Student: What surface of the target does this binder cover?

Tutor: The target is a helix-turn-helix transcriptional regulator from Actinomycetota. The binder, a nanobody, covers its N-terminal tail, an alanine-rich helix and part of a later helix. Structures and outcomes alike are computed, with no experimental test behind them.

Student: Here are the sequences, with the nanobody numbered sequentially.

Target: MPTDSLGTAIRAARAAHGLSLQQVAERAGCSPGYVHKLEMDRVRTPSPRVLAGLAEALGLPYDQLMGAAGYEPLATAPTPPAMPGAIKRYSNAHIVKLLEEVQRELAAIRELLATTIRVQ

Starting binder: QVQLVESGGGLVQAGGSLRLSCAASGSISIILGMGWYRQAPGKQRDFLAVINSGGSTSYADSVKGRFTISRDNAKNTAYLQMNSLKVEDTAVYYCAALRRGYFGFQYWGQGTQVTVSS

Modelled complex:
């Protein structure tokens, strides 16, 4: 099957979601002019950070946006060297605990909404 | 699993008009949007327009003002109204459907020939 250019895929996804250039740009952390240039294939080296934001905003696979932009697949990228004294951000166990807490809060919100709908 | 069937192609004189239709069938609920492409001999496939179920559209600059995409949700059909046709609009026109969560258009029709004579 034919492969769309990066710009065409972004433009089609944005229109299909009913989003304006401003709305997508706000979610991706860039200007609407930058999104427009991306959609016209006028950005030679699209910012990976903006592509990540677009992938999230438009529900698109990040790795495919990066590939369409000409970046190497992440699996073939060189492993960064270990940095002495690097600050640890989050362990897997810590992340799991945070996710469990978020899940618990969402369940409580769902229960409150269900009770409110029934009473009203 | 979505099937797309184009119709309405043919021969038309420059300055004329033509309306293409694309009927979608199968798993309609997975379609986020429907669009049109064209491909002239020896050229890459060109995006023309896309429309979602709510009527939101986007057009390629090359056809803006001359082509109009629309859809009939009850018939699961998209239309491409092509006005002020030029010889350079001669191509095979393809209907395509965008699936939510996927990069690019995932489903394609067989194509319909449009020939614009001078």
């Amino acid at each position: 099957m034919p492969t769309d250019s990066l710009g065409t895929a972004i433009r089609a996804a944005r229109a299909a979601h009913g989003l304006s250039l401003q709305q997508v740009a706000e979610r991706a952390g860039c200007s609407p002019g930058y999104v427009h240039k991306l959609e016209m294939d006028r950005v030679r080296t699209p910012s990976p950070r903006v592509l990540a934001g677009l992938a999230e905003a438009l529900g698109l696979p990040y790795d495919q946006l990066m590939g369409a932009a000409g970046y190497e697949p992440l699996a073939t990228a060189p492993t960064p060297p270990a940095m002495p004294g690097a600050i640890k951000r989050y362990s897997n166990a810590h992340i799991v605990k945070l996710l469990e807490e978020v899940q618990r809060e969402l369940a409580a919100i769902r229960e409150l909404l269900a009770t409110t709908i029934r009473v009203q | 699993q979505v099937q797309l069937v184009e119709s309405g192609g043919g021969l038309v004189q420059a300055g004329g008009s033509l309306r293409l239709s694309c009927a979608a069938s199968g798993s309609i609920s997975i379609i986020l949007g429907m669009g049109w492409y064209r491909q002239a001999p020896g050229k890459q496939r060109d995006f023309l327009a896309v429309i979602n179920s709510g009527g939101s559209t986007s057009y390629a600059d090359s056809v803006k003002g001359r082509f109009t995409i629309s859809r009939d949700n009850a018939k699961n059909t998209a239309y491409l109204q092509m006005n002020s046709l030029k010889v350079e609009d001669t191509a095979v026109y393809y209907c395509a459907a965008l699936r939510r969560g996927y990069f690019g258009f995932q489903y394609w029709g067989q194509g319909t020939q449009v020939t614009v004579s001078s």

Does binding get better or worse with phenylalanine in place of the binder's Gly104?

Tutor: Much worse, most likely. This CDR3 glycine grazes the target's Asp4 and Ala9, and the variant has no reliable bound pose. The ring may not fit, or the loop may need glycine's flexibility.

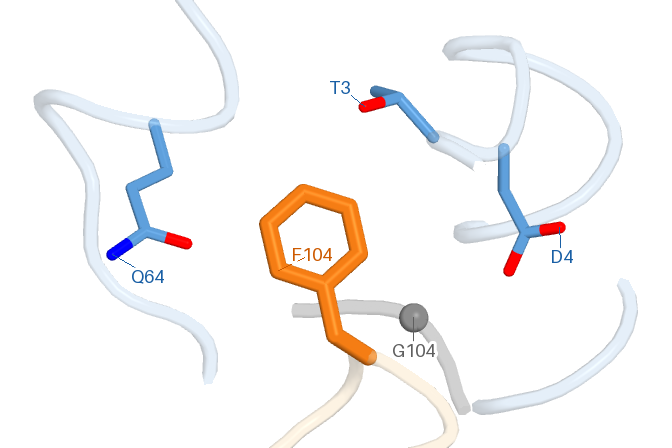
Phenylalanine in place of Gly104 near Thr3, Asp4 and Gln64, with the old side chain gray, the new one orange and target residues blue. In every panel, a dashed line is a polar contact in that particular model; the text counts only contacts that most of the models share.

Student: With tyrosine in place of Val50, how well does it bind?

Tutor: Probably far less well. Val50, in CDR2, lightly touches the target's Ala12 and Ala15. With tyrosine no convincing complex forms, suggesting little room against that helix.

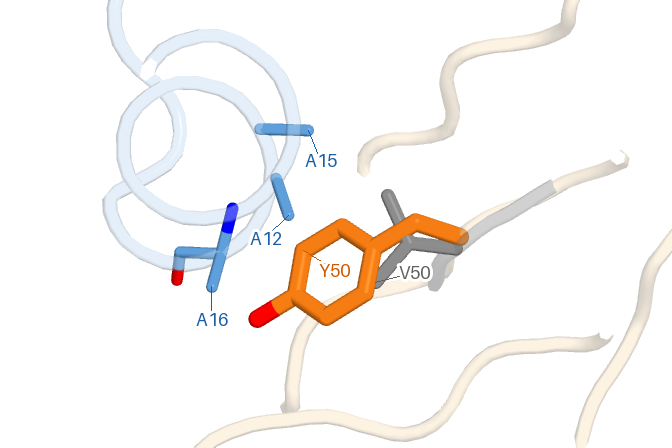
Tyrosine in place of Val50, near target Ala12, Ala15 and Ala16.

Student: Is aspartate in place of Asn52, with tyrosines in place of Phe103 and Phe105, bad news?

Tutor: Yes, predicted binding suffers badly, and the pose becomes uncertain. Asn52 originally hydrogen-bonds to the target's backbone at Ala15 and Ala16, Phe103 rests against Ala9, Gln64, Leu65 and Ala68, and Phe105 covers Ala12. Aspartate cannot donate those bonds, and hydroxyls are costly to bury, but the blame cannot be divided.

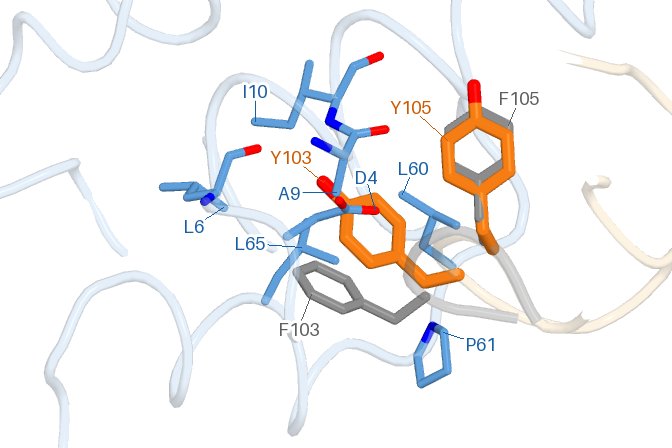
Tyrosines in place of Phe103 and Phe105, near target Asp4, Ala9 and Leu65.

Student: True or false: aspartate in place of Tyr59, arginine in place of Leu98 and tryptophan in place of Phe103 together strengthen binding.

Tutor: False; predicted binding is far weaker, with no dependable pose. Tyr59 only skims the target's Arg11, while Leu98 sits against Ala12. Burying a charge there or crowding Phe103's site could each hurt.

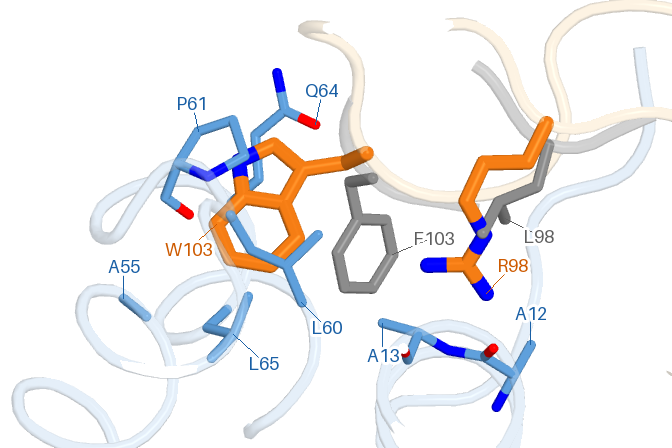
Tryptophan in place of Phe103 and arginine in place of Leu98, near target Ala12, Leu60 and Leu65.

Student: What's the verdict on serine in place of Ile30, asparagine in place of Ser56 and glutamate in place of Tyr102?

Tutor: Very unfavourable, as modelled, and no pose is trustworthy. Ser56 originally hydrogen-bonds to the backbone of the target's Ala15, Tyr102 brushes Leu60 and Pro61, and Ile30 has no lasting contact. These modest contacts identify no culprit.

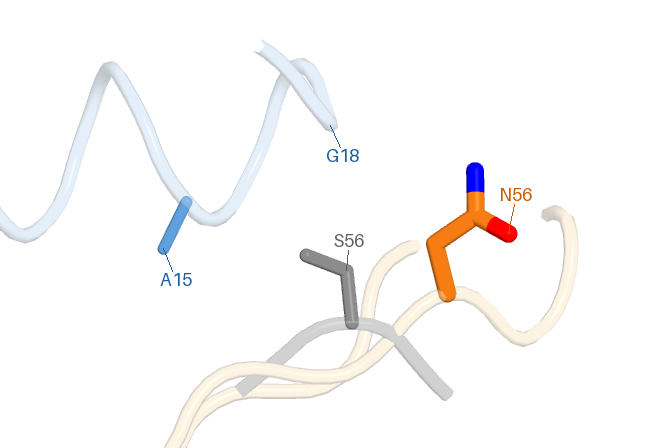
Asparagine in place of Ser56, near target Ala15 and Gly18.

Student: With glutamate in place of Gly33 and phenylalanines in place of Leu98 and Tyr102, does it bind more or less avidly?

Tutor: About equally, by prediction, but in a different pose. Gly33 and Leu98 originally lie by the target's Ala16 and Ala12. Now Glu33 hydrogen-bonds to its Ser47 and Arg49 backbone, Phe98 meets Pro48, Met66 and Tyr71, and the binder's Phe102 makes only glancing contact. The starting design stays.

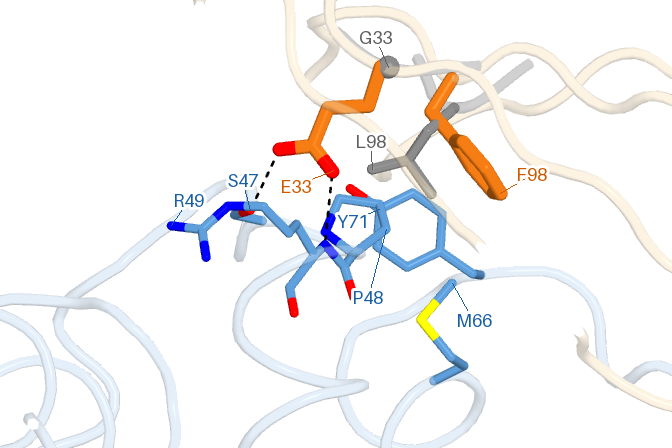
Phenylalanine in place of Leu98 and glutamate in place of Gly33, near target Ser47, Pro48, Arg49, Met66 and Tyr71.

Student: Is binding better or worse with phenylalanine in place of Val50?

Tutor: Much worse, most likely. Valine's light contact with the target's Ala12 and Ala15 gives way to an uncertain pose. Phenylalanine lacks tyrosine's hydroxyl, so bulk looks like the shared problem.

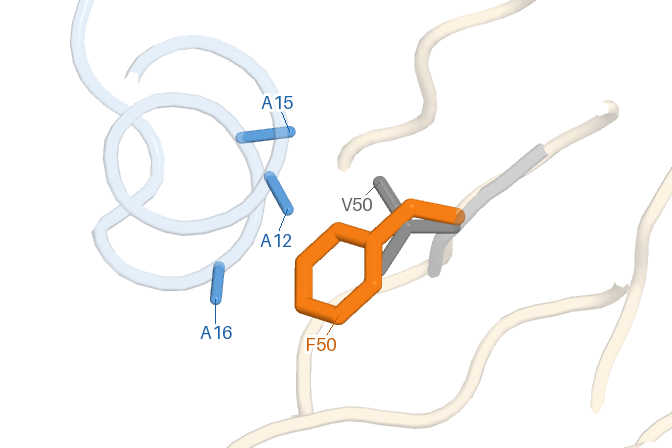
Phenylalanine in place of Val50, near target Ala12, Ala15 and Ala16.

Student: How well does it bind with serine in place of Thr57?

Tutor: Probably better than before, making this the best design so far. Either CDR2 residue only brushes the target's Ala15, so the contacts don't explain the gain.

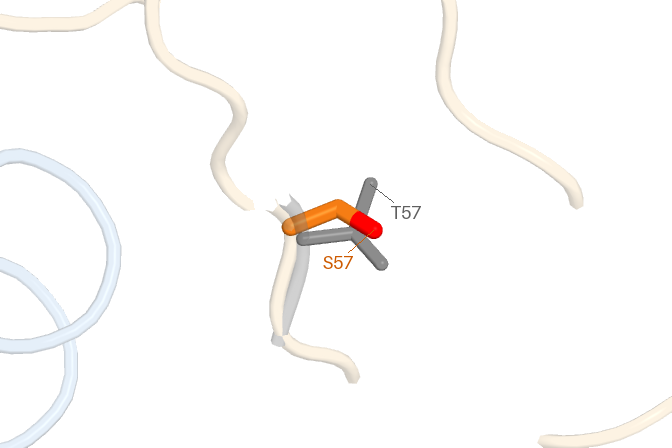
Serine in place of Thr57, with no target residue close enough to draw.

Student: Is arginine in place of Leu32 bad news?

Tutor: Yes, predicted binding drops sharply, leaving no credible pose. Leu32, in CDR1, leans on the target's Ala16 and His17, a largely nonpolar spot that may accommodate a charge poorly.

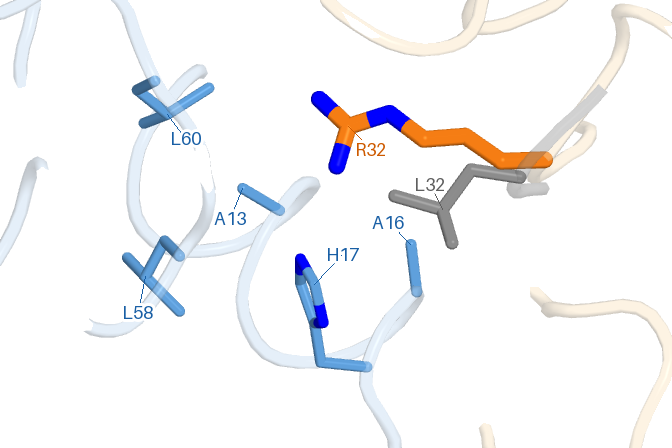
Arginine in place of Leu32, near target Ala16, His17 and Leu60.

Student: True or false: tyrosine in place of Leu32 strengthens binding.

Tutor: True, predicted binding improves, and this becomes the best design so far. Tyrosine keeps the contacts with the target's Ala16 and His17, perhaps covering them more fully with its flat ring. In the binder's framework, Trp108 gains contact with target Pro2, while Tyr37 loses its packing against Asp4.

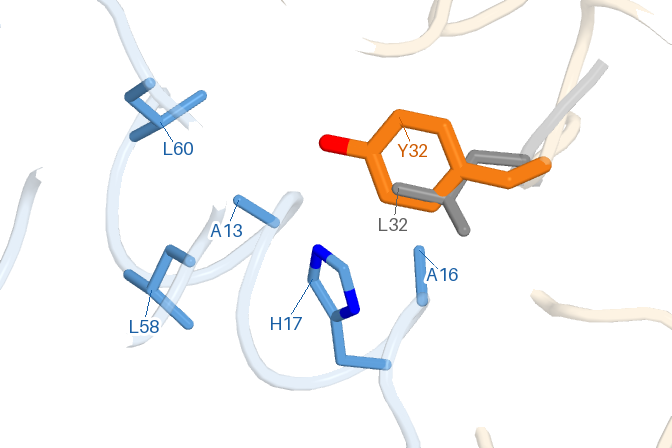
Tyrosine in place of Leu32, near target Ala16, His17 and Leu60.

Student: What's the verdict on arginine in place of Gly54?

Tutor: Neutral, as predicted binding hardly moves. Glycine makes no lasting contact, whereas arginine hydrogen-bonds to the backbone of the target's His17. That bond may merely offset the cost of displacing water, and the mutation is not kept.

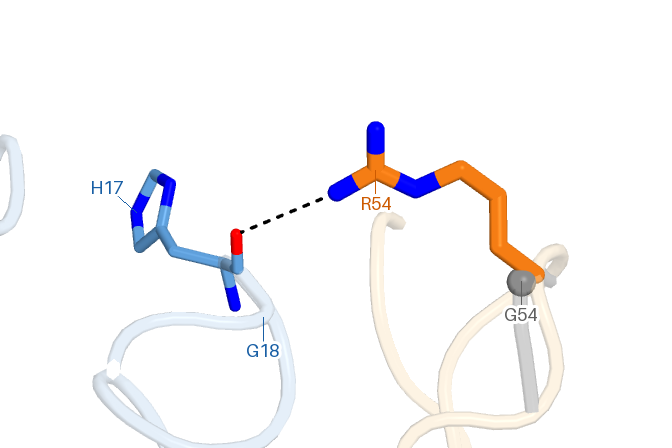
Arginine in place of Gly54, near target His17 and Gly18.

Student: Does it bind more or less avidly with tryptophan in place of Tyr32, serine in place of Asn52 and phenylalanine in place of Tyr59?

Tutor: Far less avidly, in the model. Trp32 still meets the target's Ala16 and His17, and the backbone of Phe59 bonds to Arg11. But Ser52 lacks asparagine's hydrogen bonds to the backbone of Ala15 and Ala16, and the binder's Ser56, Val50 and Trp108 also lose contacts. A loosened CDR2 is plausible, though no mutation is isolated.

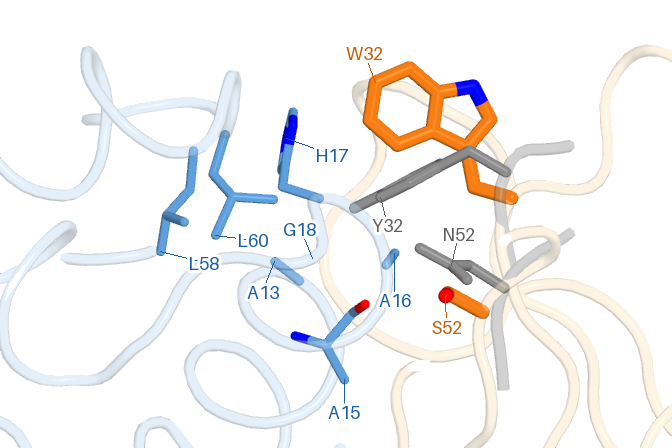
Tryptophan in place of Tyr32 and serine in place of Asn52, near target Ala15, Ala16 and His17.

Student: Can you tell me whether binding gets worse or better with glycine in place of Leu98?

Tutor: Much worse, most likely, with no settled pose. Removing the side chain that covers the target's Ala12 probably leaves a hole in the interface.

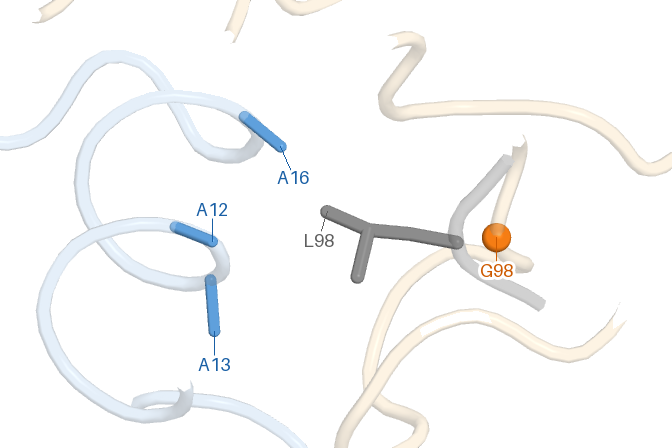
Glycine in place of Leu98, near target Ala12, Ala13 and Ala16.

Student: How well does it bind with arginine in place of Gly54, asparagine in place of Ser56 and leucine in place of Phe103?

Tutor: Probably better, and all three mutations enter the best design so far. Arg54 bonds to the target's His17 backbone, while Asn56 trades serine's bond to Ala15 for contact with Gly18. Leu103 keeps Ala9, Gln64 and Leu65, exchanges Pro61 and Ala68 for Leu60, and hydrogen-bonds through its backbone to Gln64. Elsewhere, the binder's Tyr37 regains packing against Asp4, Phe105 loses its backbone bond there, and Trp108 leaves Pro2. Arginine alone is predicted to be neutral, so the other mutations or the combination presumably matter.

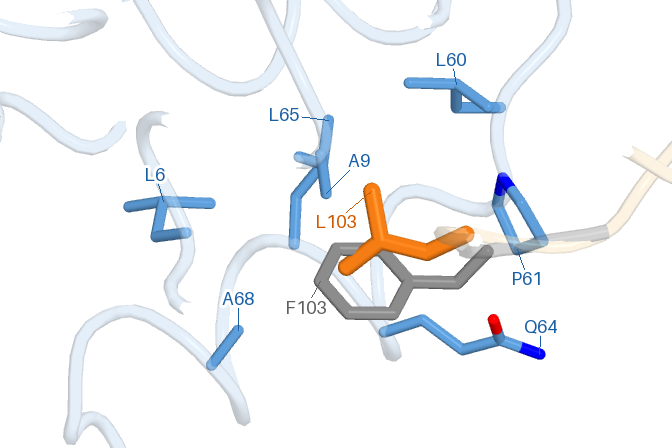
Leucine in place of Phe103, near target Ala9, Leu60, Gln64 and Leu65.

Student: Is glycine in place of Val50 bad news?

Tutor: Yes, predicted binding suffers greatly, and the pose is unreliable. Valine by now sits against the target's Ala12. Since rings also fare badly, this space seems to need a compact filler.

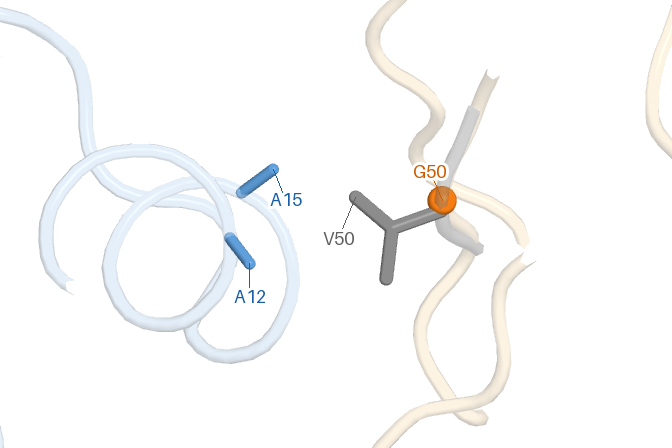
Glycine in place of Val50, near target Ala12 and Ala15.

Student: True or false: aspartate in place of Gly101 strengthens binding.

Tutor: False; predicted binding weakens. Both residues graze the target's Gly59 and Pro61, and aspartate also brushes Gln64. Its charge finds no partner, which may explain the loss.

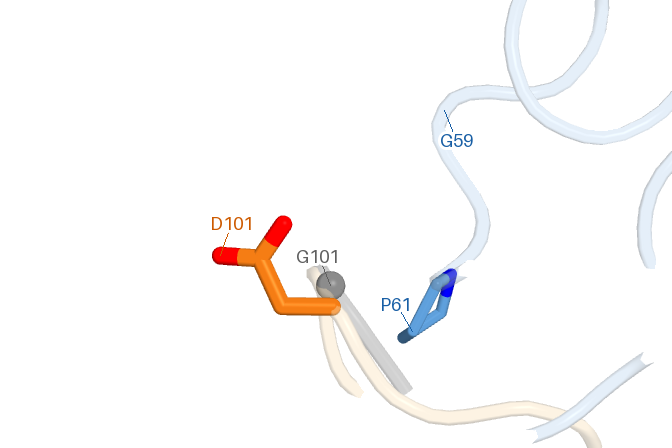
Aspartate in place of Gly101, near target Gly59 and Pro61.

Student: What's the verdict on threonine in place of Tyr32?

Tutor: Unfavourable, with weaker binding expected. Threonine loses the target's His17 and scarcely reaches Ala16. The binder's Asn52 regains a bond to the Ala15 backbone, apparently too little to replace the ring.

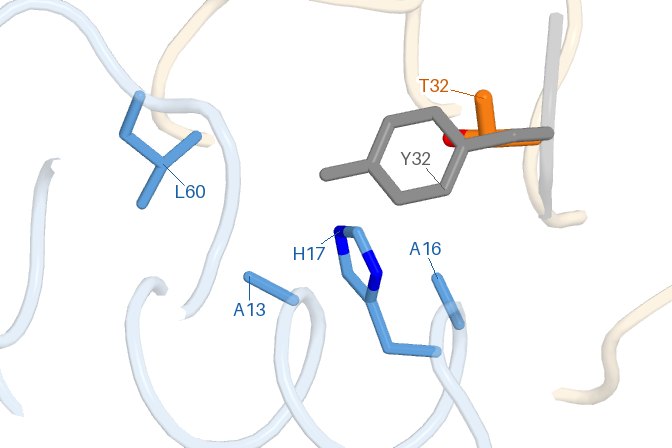
Threonine in place of Tyr32, near target Ala16 and His17.

Student: Does it bind more or less avidly with tyrosine in place of Phe105?

Tutor: Far less avidly, by prediction. Tyr105 still covers the target's Ala12 and adds a backbone bond to Asp4, and Val50 gains contact with Ala15. However, the binder's Tyr37 loses its hydrogen bond and packing with Asp4, and Phe47 loses Thr8. The hydroxyl may disturb these framework contacts.

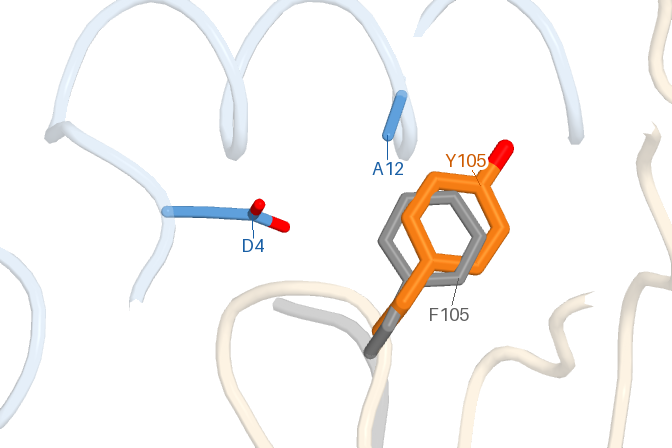
Tyrosine in place of Phe105, near target Asp4 and Ala12.

Student: Is binding better or worse with histidine in place of Tyr59?

Tutor: Most likely neither, so tyrosine stays. Both hydrogen-bond to the target's Arg11 through their backbone, which probably makes the side chain less important.

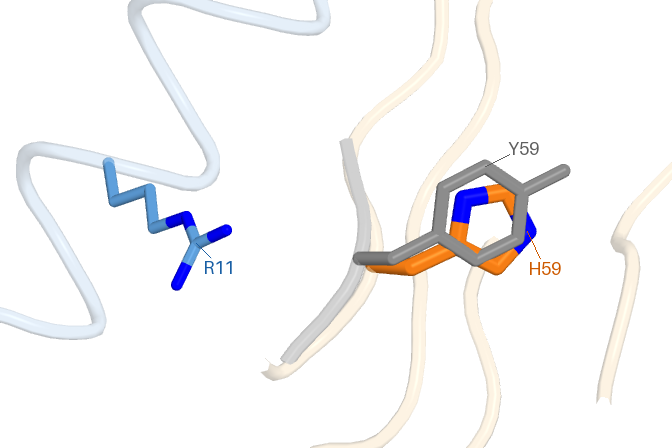
Histidine in place of Tyr59, near target Arg11.

Student: Which design is best overall?

Tutor: The one carrying Tyr32, Arg54, Asn56, Ser57 and Leu103. It is predicted to bind far better than the start, with a confidently modelled interface.

Final binder: QVQLVESGGGLVQAGGSLRLSCAASGSISIIYGMGWYRQAPGKQRDFLAVINSRGNSSYADSVKGRFTISRDNAKNTAYLQMNSLKVEDTAVYYCAALRRGYLGFQYWGQGTQVTVSS

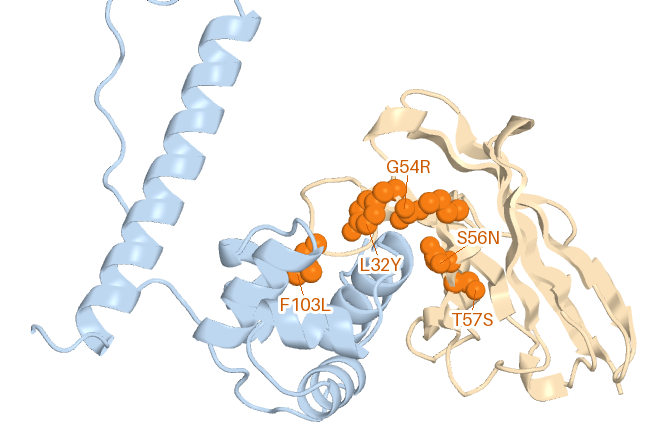
The final complex, with the target pale blue, the binder pale orange and side chains that differ from the start as orange spheres.

Student: What does this target want from a binder?

Tutor: The predictions favor closely fitted nonpolar side chains over the target's Ala12: the binder's Val50, Leu98 and Phe105. They favor tyrosine at binder position 32 against Ala16 and His17, and, in combination with Arg54 and Asn56, Leu103 against Ala9, Leu60, Gln64 and Leu65. The favored design also keeps Ser57, Asn52 bonding to the target's Ala16 backbone, and framework Tyr37 and Phe47 holding Asp4 and Thr8.

They disfavor rings at binder positions 50 and 104, glycine at 50 or 98, arginine or threonine at 32, aspartate at 101 and tyrosine at 105. On this surface, a close fit appears to matter more than an extra hydrogen bond.